The target is a P-loop NTPase from a Rhodothermales bacterium.

Target sequence: MFDVDPHDAGVVTVVSGKGGVGKSVVAVNLAVSLAREGRRIALIDADAGQGSCAYLLGHGSDVRLVSPDPSLDAGEALDFLESSLIQLRDWADLVLIDAPAGIGTLVRWALDRSDSGLLVLVDEPTAVADAYALVKMTWRLDPAFPFAGVVNMADSAVEAADVVERFSSLTSHFLDRKILYAGWVPFSDAMRQSVRRQVPAAATDRAMSRVFGDLAGRVRCGVFPTLAPLAMN

Starting minibinder: MKIDKEKFLNKVRKALKEKKSGSVFVDKDDFDVSADDSKSSFSKDEDVNKAQLKGDLLIIQFTGPLSDEKIEEIAEEFYELLKKEF

Structure prediction before any mutation:
Amino acid sequence: MFDVDPHDAGVVTVVSGKGGVGKSVVAVNLAVSLAREGRRIALIDADAGQGSCAYLLGHGSDVRLVSPDPSLDAGEALDFLESSLIQLRDWADLVLIDAPAGIGTLVRWALDRSDSGLLVLVDEPTAVADAYALVKMTWRLDPAFPFAGVVNMADSAVEAADVVERFSSLTSHFLDRKILYAGWVPFSDAMRQSVRRQVPAAATDRAMSRVFGDLAGRVRCGVFPTLAPLAMN
Amino acid sequence: MKIDKEKFLNKVRKALKEKKSGSVFVDKDDFDVSADDSKSSFSKDEDVNKAQLKGDLLIIQFTGPLSDEKIEEIAEEFYELLKKEF
Repeated sequence: MFDVDPHDAGVVTVVSGKGGVGKSVVAVNLAVSLAREGRRIALIDADAGQGSCAYLLGHGSDVRLVSPDPSLDAGEALDFLESSLIQLRDWADLVLIDAPAGIGTLVRWALDRSDSGLLVLVDEPTAVADAYALVKMTWRLDPAFPFAGVVNMADSAVEAADVVERFSSLTSHFLDRKILYAGWVPFSDAMRQSVRRQVPAAATDRAMSRVFGDLAGRVRCGVFPTLAPLAMN
Repeated sequence: MKIDKEKFLNKVRKALKEKKSGSVFVDKDDFDVSADDSKSSFSKDEDVNKAQLKGDLLIIQFTGPLSDEKIEEIAEEFYELLKKEF
């Protein structure tokens, strides 16, 4: 008798080590792109004090957004997020968690519940250092946990691939693991205007729709599970 | 865990001397040196040629070529920050 659970959605956490790298904008536009493919997409805004995802999504989105009430204390927020995740996994085709920056309790909770992490990087050494601390913490608990890097505000795909390669050299040197390359998001007036207008660029701008469509394809196809380290545990 | 100061400083000196610019990283739990030579578009002038601690990494972001005197200054500053984290 096979034990089948066809309604347990995959879970991907969108993370960054440092704030201000555009993580929530990437998460929202990725969610919108996946939903526009006809998928049931849940987005959990685990960065509760910010409320960024609701603002960035605006109106008319098919993405199901869940955010804890800002009045909840940390324990209450965590209980709410856990209950929400259980219910959303039953409904969704994919759950995205927009985790807070850093390595705090909510980020650890999100990663512990996820199949993989989408690491938002920028080419800045302190952002690299914070991302490093995050993957180090995660791999200490789960040495096989898959990460893929998306480089935000890059000038080219070549530059972005180089950023991920340099990050992977760093983690390979100290942690014996590399991350995957998931893609890049260019610096774009369309992206900047989308924040101001509260309309995701993945839904309204041809170039950004293609960028996030490519990223969505990598996330949808589960590219992350195929690159677990060979010599781990 | 004891660090051989001179062995560590030699790794830092080598990294700073061999590259025209880049970043030097040390994991505070491993005390080994990793370096790259890519230019960063997000570098701040005030952080260039200075040692910083960020999370689990000590970082030097530098633009060179650096004089031998400057290399020694940076390497000693780096070592002093590393000692403080013990």

Each mutation is judged by computer prediction, so the structures and outcomes alike are modelled rather than measured.

The first mutant is S34->F + F42->S. Binder S34, on the second strand, rests against target H173 and F174, while F42 sits in a loop with no lasting target contact. Computed binding goes up, and this becomes the running best. F34 keeps both neighbours and adds target S169 and L170. A ring covering this partly hydrophobic helix surface is the likely benefit, though the mutations are not separated.

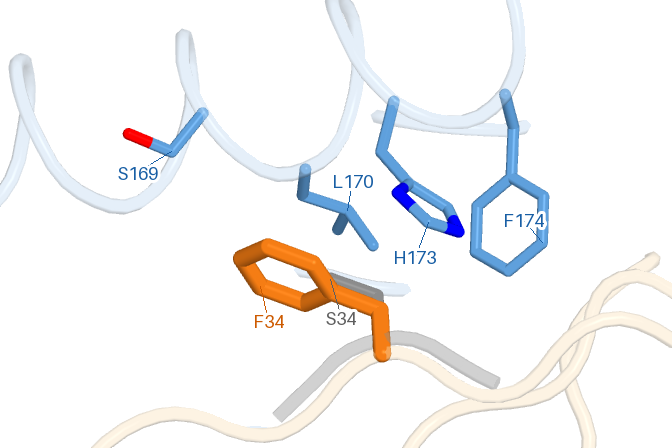
S34->F beside target S169, L170, H173 and F174, with the old side chain gray, the new one orange and target residues blue. These views use one predicted model apiece and draw its polar contacts as dashes; a bond that most other predictions lack is treated as absent in the text.

D36->M replaces a second-strand aspartate that lies against target R166. Computed binding holds level, so D36 stays. Methionine also touches R166, and elsewhere binder D56 gains target A133 while binder K54 loses its salt bridge to target D130. A negative charge at 36 appears dispensable.

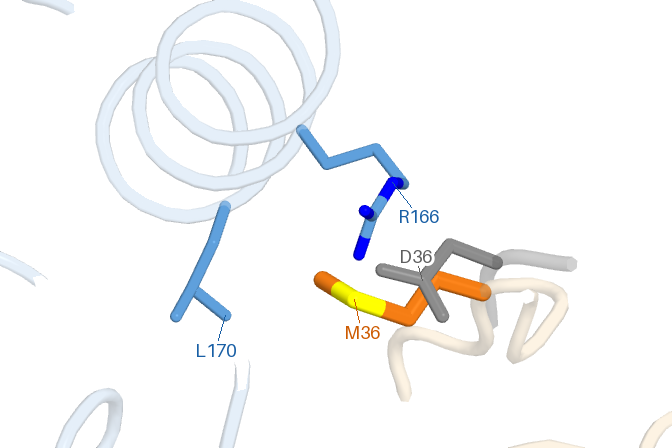
D36->M with target R166 and L170.

F86->Q changes the binder's last residue, which has no stable contact with the target. The mutation is expected to help and is kept. Glutamine stays off the interface too, so the contacts offer no explanation.

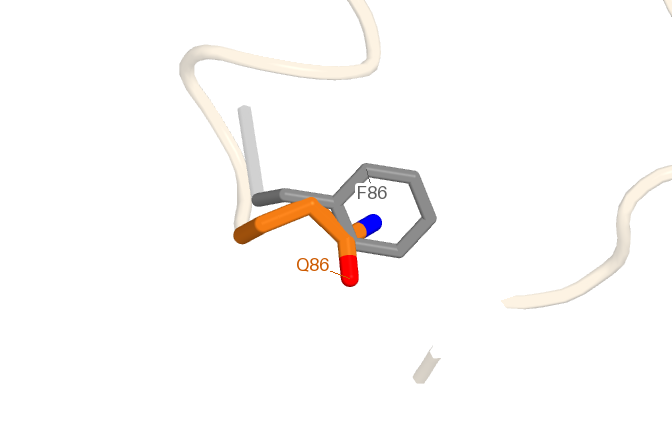
F86->Q, with no target residue near enough to draw.

In D47->L + K54->Q, binder D47 is a loop residue without a regular partner, while third-strand K54 touches target T126 and A129 and forms a salt bridge with D130. Computed binding rises, and both mutations carry forward. Q54 keeps these neighbours and hydrogen-bonds to D130, binder D56 gains target A133, and L47 adds no contact. A neutral amide apparently serves D130 well enough, but either mutation could supply the gain.

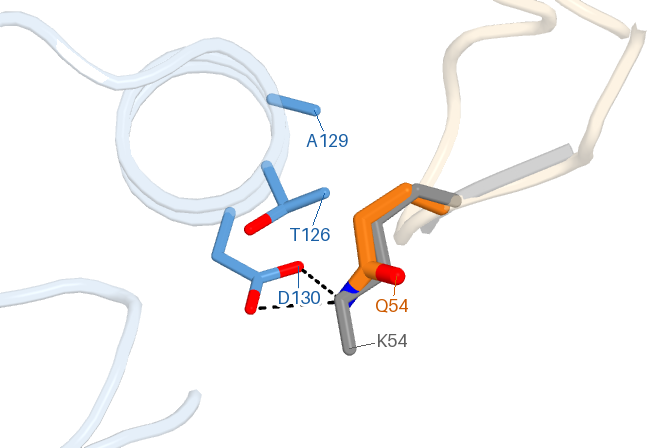
K54->Q with target T126, A129 and D130.

Next is D36->S + D56->Y + I59->L. Binder D36 touches target R166, loop residue D56 meets Y132 and A133 and pairs with K136, and fourth-strand I59 covers P125 and A129. The set is expected to hurt badly and is dropped. The model cannot place this binder reliably. Losing the charge opposite K136 is one possible cause among the three changes.

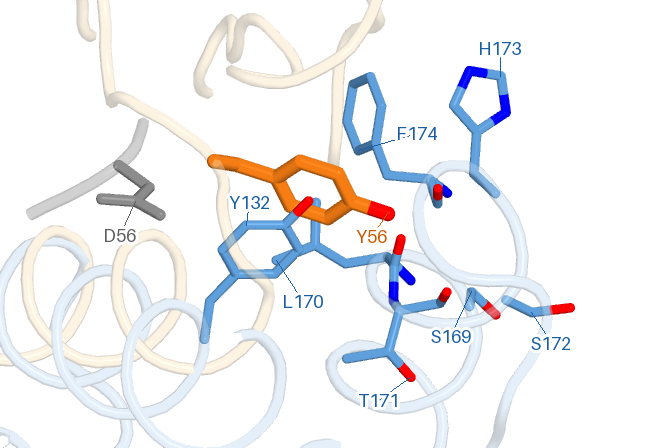
D56->Y overlaid on the earlier design's pose, with target Y132 and S169 through F174.

D27->Y + F34->Y + Q61->V alters three strands. Binder D27 hydrogen-bonds to target Y132, touches F174 and forms a salt bridge with K136. F34 lies on target S169, L170, H173 and F174, and Q61 on P125. Computed binding falls steeply, leaving the running best unchanged. No dependable complex emerges. Tyrosine at 27 cannot make the salt bridge, which may matter, though the other mutations could share the blame.

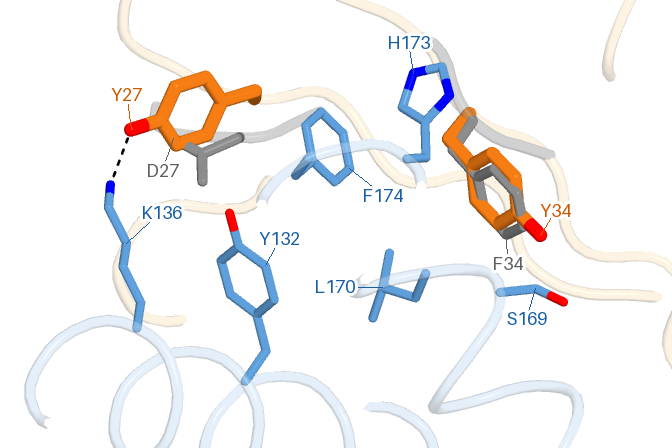
F34->Y and D27->Y with target Y132, K136, L170, H173 and F174.

D29->Y + F34->D replaces a binder loop aspartate paired with target K136 and R140, along with the ring lying on L170, H173 and F174. A large drop in computed binding rules the pair out. The binder's placement is uncertain, but removing charge from a basic patch and adding it to a hydrophobic one could both be costly.

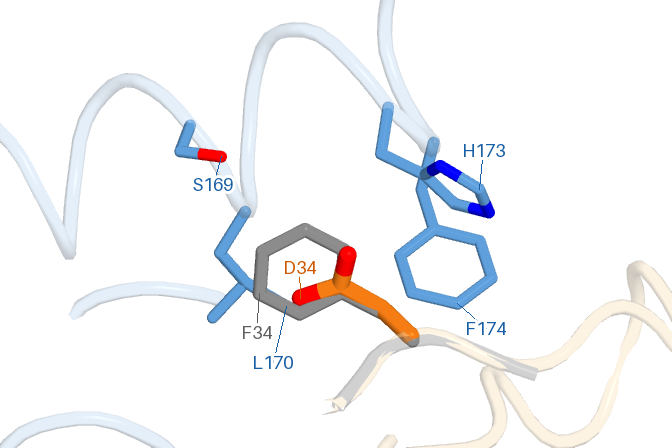
F34->D with target S169, L170, H173 and F174.

F34->L + D56->F changes the same ring and the binder aspartate that meets target Y132, A133 and K136. This is expected to hurt and is not kept. L34 falls short of target S169, F56 reaches M137 but has no salt bridge to K136, and binder I59 loses P125. The added hydrophobic contact seems too little to offset these losses.

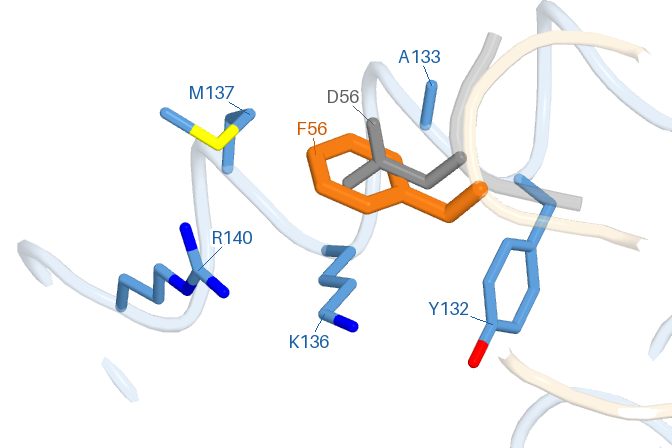
D56->F with target Y132, A133, K136, M137 and R140.

In S40->Y + S41->R + L57->W, the binder's loop serines have no consistent partners, while fourth-strand L57 nestles among target A129, Y132 and L170. Computed binding goes far down, and the mutant is discarded. No trustworthy arrangement is predicted. Tryptophan may be too bulky for the leucine's site, although the loop mutations could contribute.

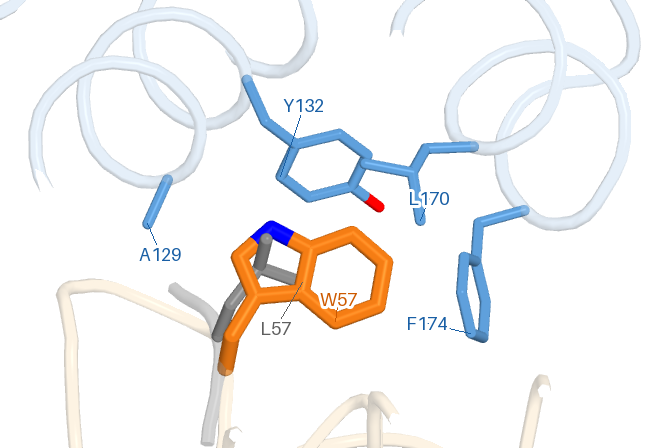
L57->W with target A129, Y132, L170 and F174.

V26->Y changes a first-strand binder residue that only grazes target F174. It is expected to hurt greatly, so valine stays. Tyrosine also just brushes F174, and binder D36 even gains a salt bridge to target R166. The contacts do not explain the loss, which might arise within the binder's own fold.

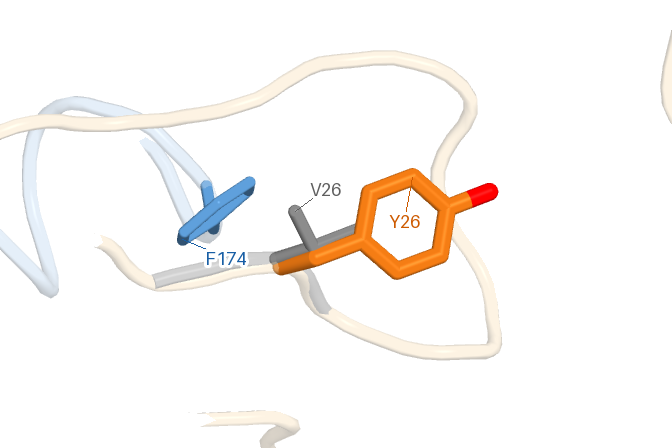
V26->Y with target F174.

Now consider D27->E + D36->M + S38->M. Binder D27 engages target Y132, K136 and F174, D36 touches R166, and loop residue S38 has no settled contact. Computed binding goes up, giving a new running best. E27 preserves the hydrogen bond and salt bridge, M36 extends to target L170, and M38 has no steady partner here. Binder F25 gains target P125, V128 and F174, while binder D30 loses F174 and D56 loses A133. Broader hydrophobic packing may be the reason, but D36->M alone made no difference earlier, and no single mutation can be credited.

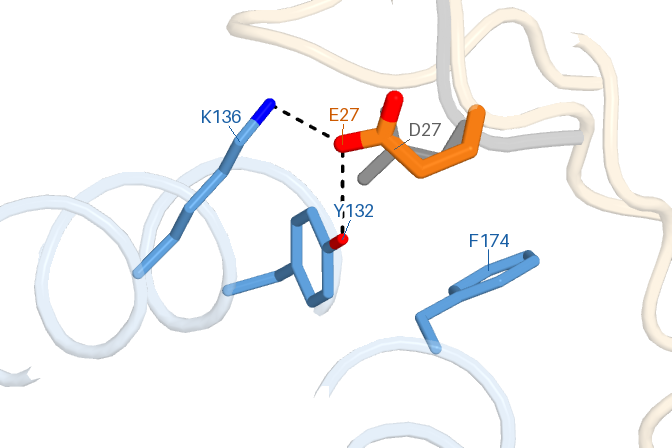
D27->E with target Y132, K136 and F174.

L57->I reshapes a binder side chain now touching target A129, Y132, L170 and F174. Computed binding goes down, and leucine is retained. Isoleucine misses L170, while binder F25 loses target P125 and binder D56 loses Y132. The two side chains are the same size, so branching nearer the backbone probably fits this site less well.

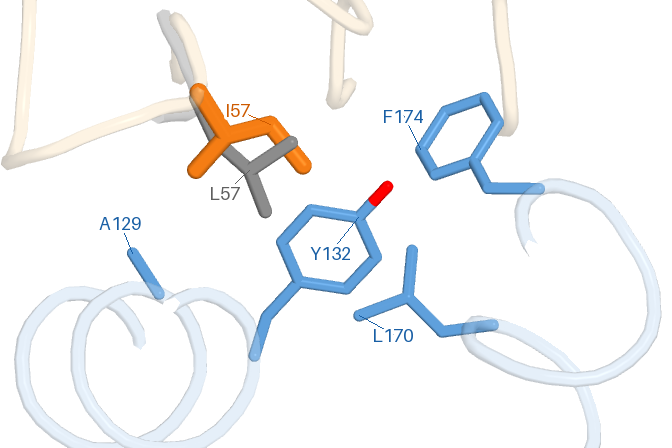
L57->I with target A129, Y132, L170 and F174.

E27->I + Q61->G replaces the binder glutamate that engages target Y132, K136 and F174, and the glutamine resting on P125. The pair is expected to hurt severely and is set aside. I27 keeps only F174, and G61 makes no lasting contact. Binder D29 also loses its salt bridges to target K136 and R140, and F25 loses P125. The disrupted polar network is a likely cause, though glycine may also loosen the strand.

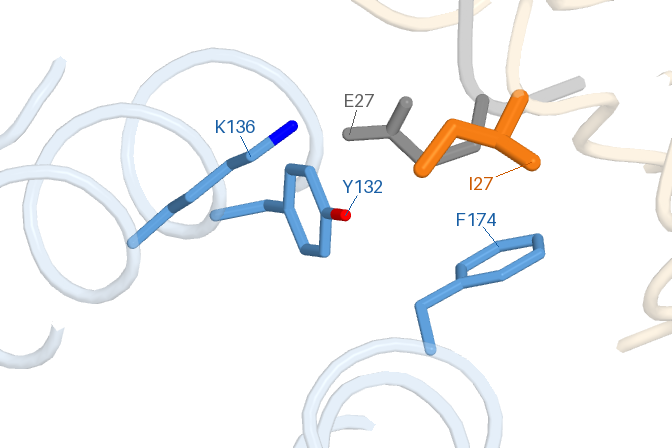
E27->I with target Y132, K136 and F174.

Q61->M changes only that binder glutamine on target P125. Computed binding is essentially unchanged, and Q61 remains. Methionine makes the same contact, suggesting that this spot does not need an amide.

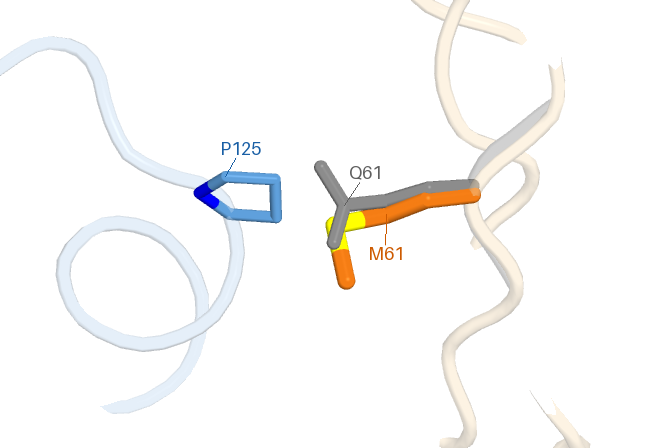
Q61->M with target P125.

I59->T + Q61->M repeats that mutation and also replaces the binder isoleucine touching target P125, T126 and A129. Little effect on binding is expected, and the running best stands. M61 stays on P125, while T59 merely skims A129. The packing at 59 therefore seems to contribute little, at least alongside M61.

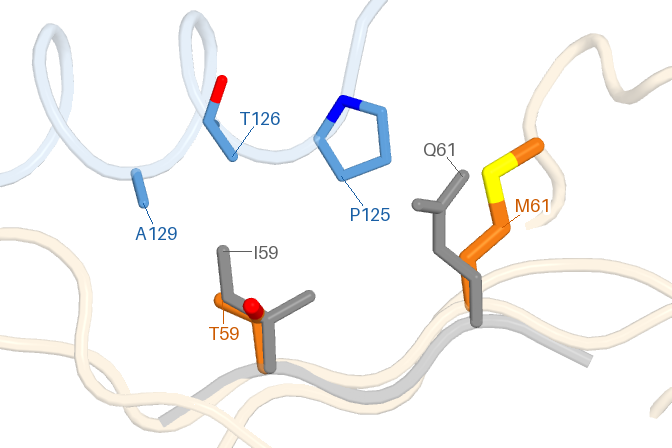
I59->T and Q61->M with target P125, T126 and A129.

In D37->R + Q52->H + G64->E, binder loop residue D37 makes a backbone hydrogen bond to target R166, third-strand Q52 brushes T126, and loop residue G64 has no regular contact. Computed binding climbs, and all three are kept. R37 retains the hydrogen bond and also packs against R166. H52 and E64 add no contacts, and binder I59 loses target A129. Arginines can stack despite their like charges, which may help, but that effect is not isolated.

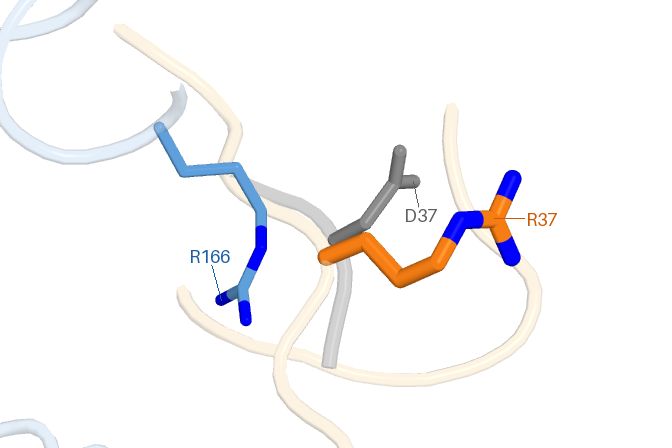
D37->R with target R166.

F34->S + Q54->H changes the binder ring on target S169, L170, H173 and F174, and the glutamine that touches T126 and A129 and hydrogen-bonds to D130. It is expected to hurt and is not adopted. H54 preserves the glutamine's contacts, whereas S34 gives up S169 and L170. Together with the first mutant, this points to the ring at 34 as useful.

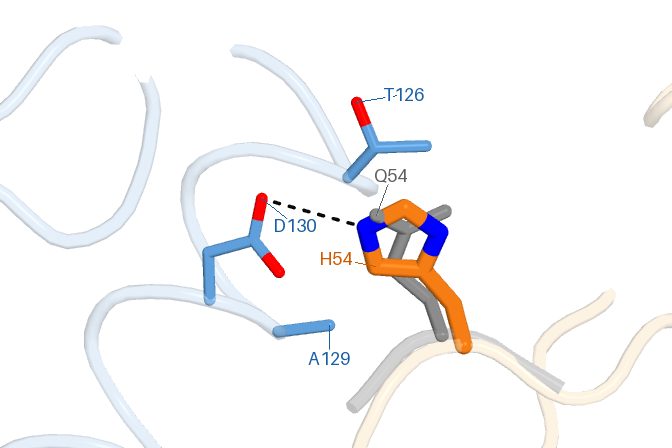
Q54->H with target T126, A129 and D130.

The best design overall is the one reached with D37->R + Q52->H + G64->E. Its modelled interface is confident, and its computed binding is far above that of the start.

Final sequence: MKIDKEKFLNKVRKALKEKKSGSVFVEKDDFDVFAMRMKSSSSKDELVNKAHLQGDLLIIQFTEPLSDEKIEEIAEEFYELLKKEQ

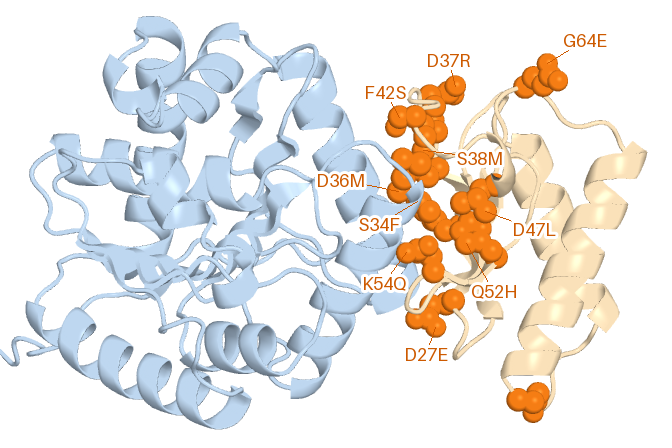
The final complex, with the target pale blue, the binder pale orange and side chains that differ from the start as orange spheres.

The predictions favor a binder that lays hydrophobic strand residues across the target's helices. Phenylalanine at 34 covers target L170, H173 and F174, and leucine at 57 fits among A129, Y132, L170 and F174. Binder F25 and M36 extend this packing to target V128, while binder D32 and the V33 backbone hydrogen-bond to target H173.

Beside that patch, the predictions favor acidic residues at binder 27, 29 and 56, facing target K136, with 29 also reaching R140 and 27 hydrogen-bonding to Y132. Neutral glutamine at 54 suffices for target D130, and arginine at 37 is accommodated against R166. In the final model, binder M38 also packs on target D123 through P125, and binder K39 pairs with target E159. Binder positions 59 and 61 tolerate some change.

The predictions argue most directly against isoleucine at 57 and tyrosine at 26. With less certainty, because those mutations came in groups, they also argue against replacing F34, putting tryptophan at 57, or trading the acids at 27, 29 and 56 for hydrophobic or aromatic side chains.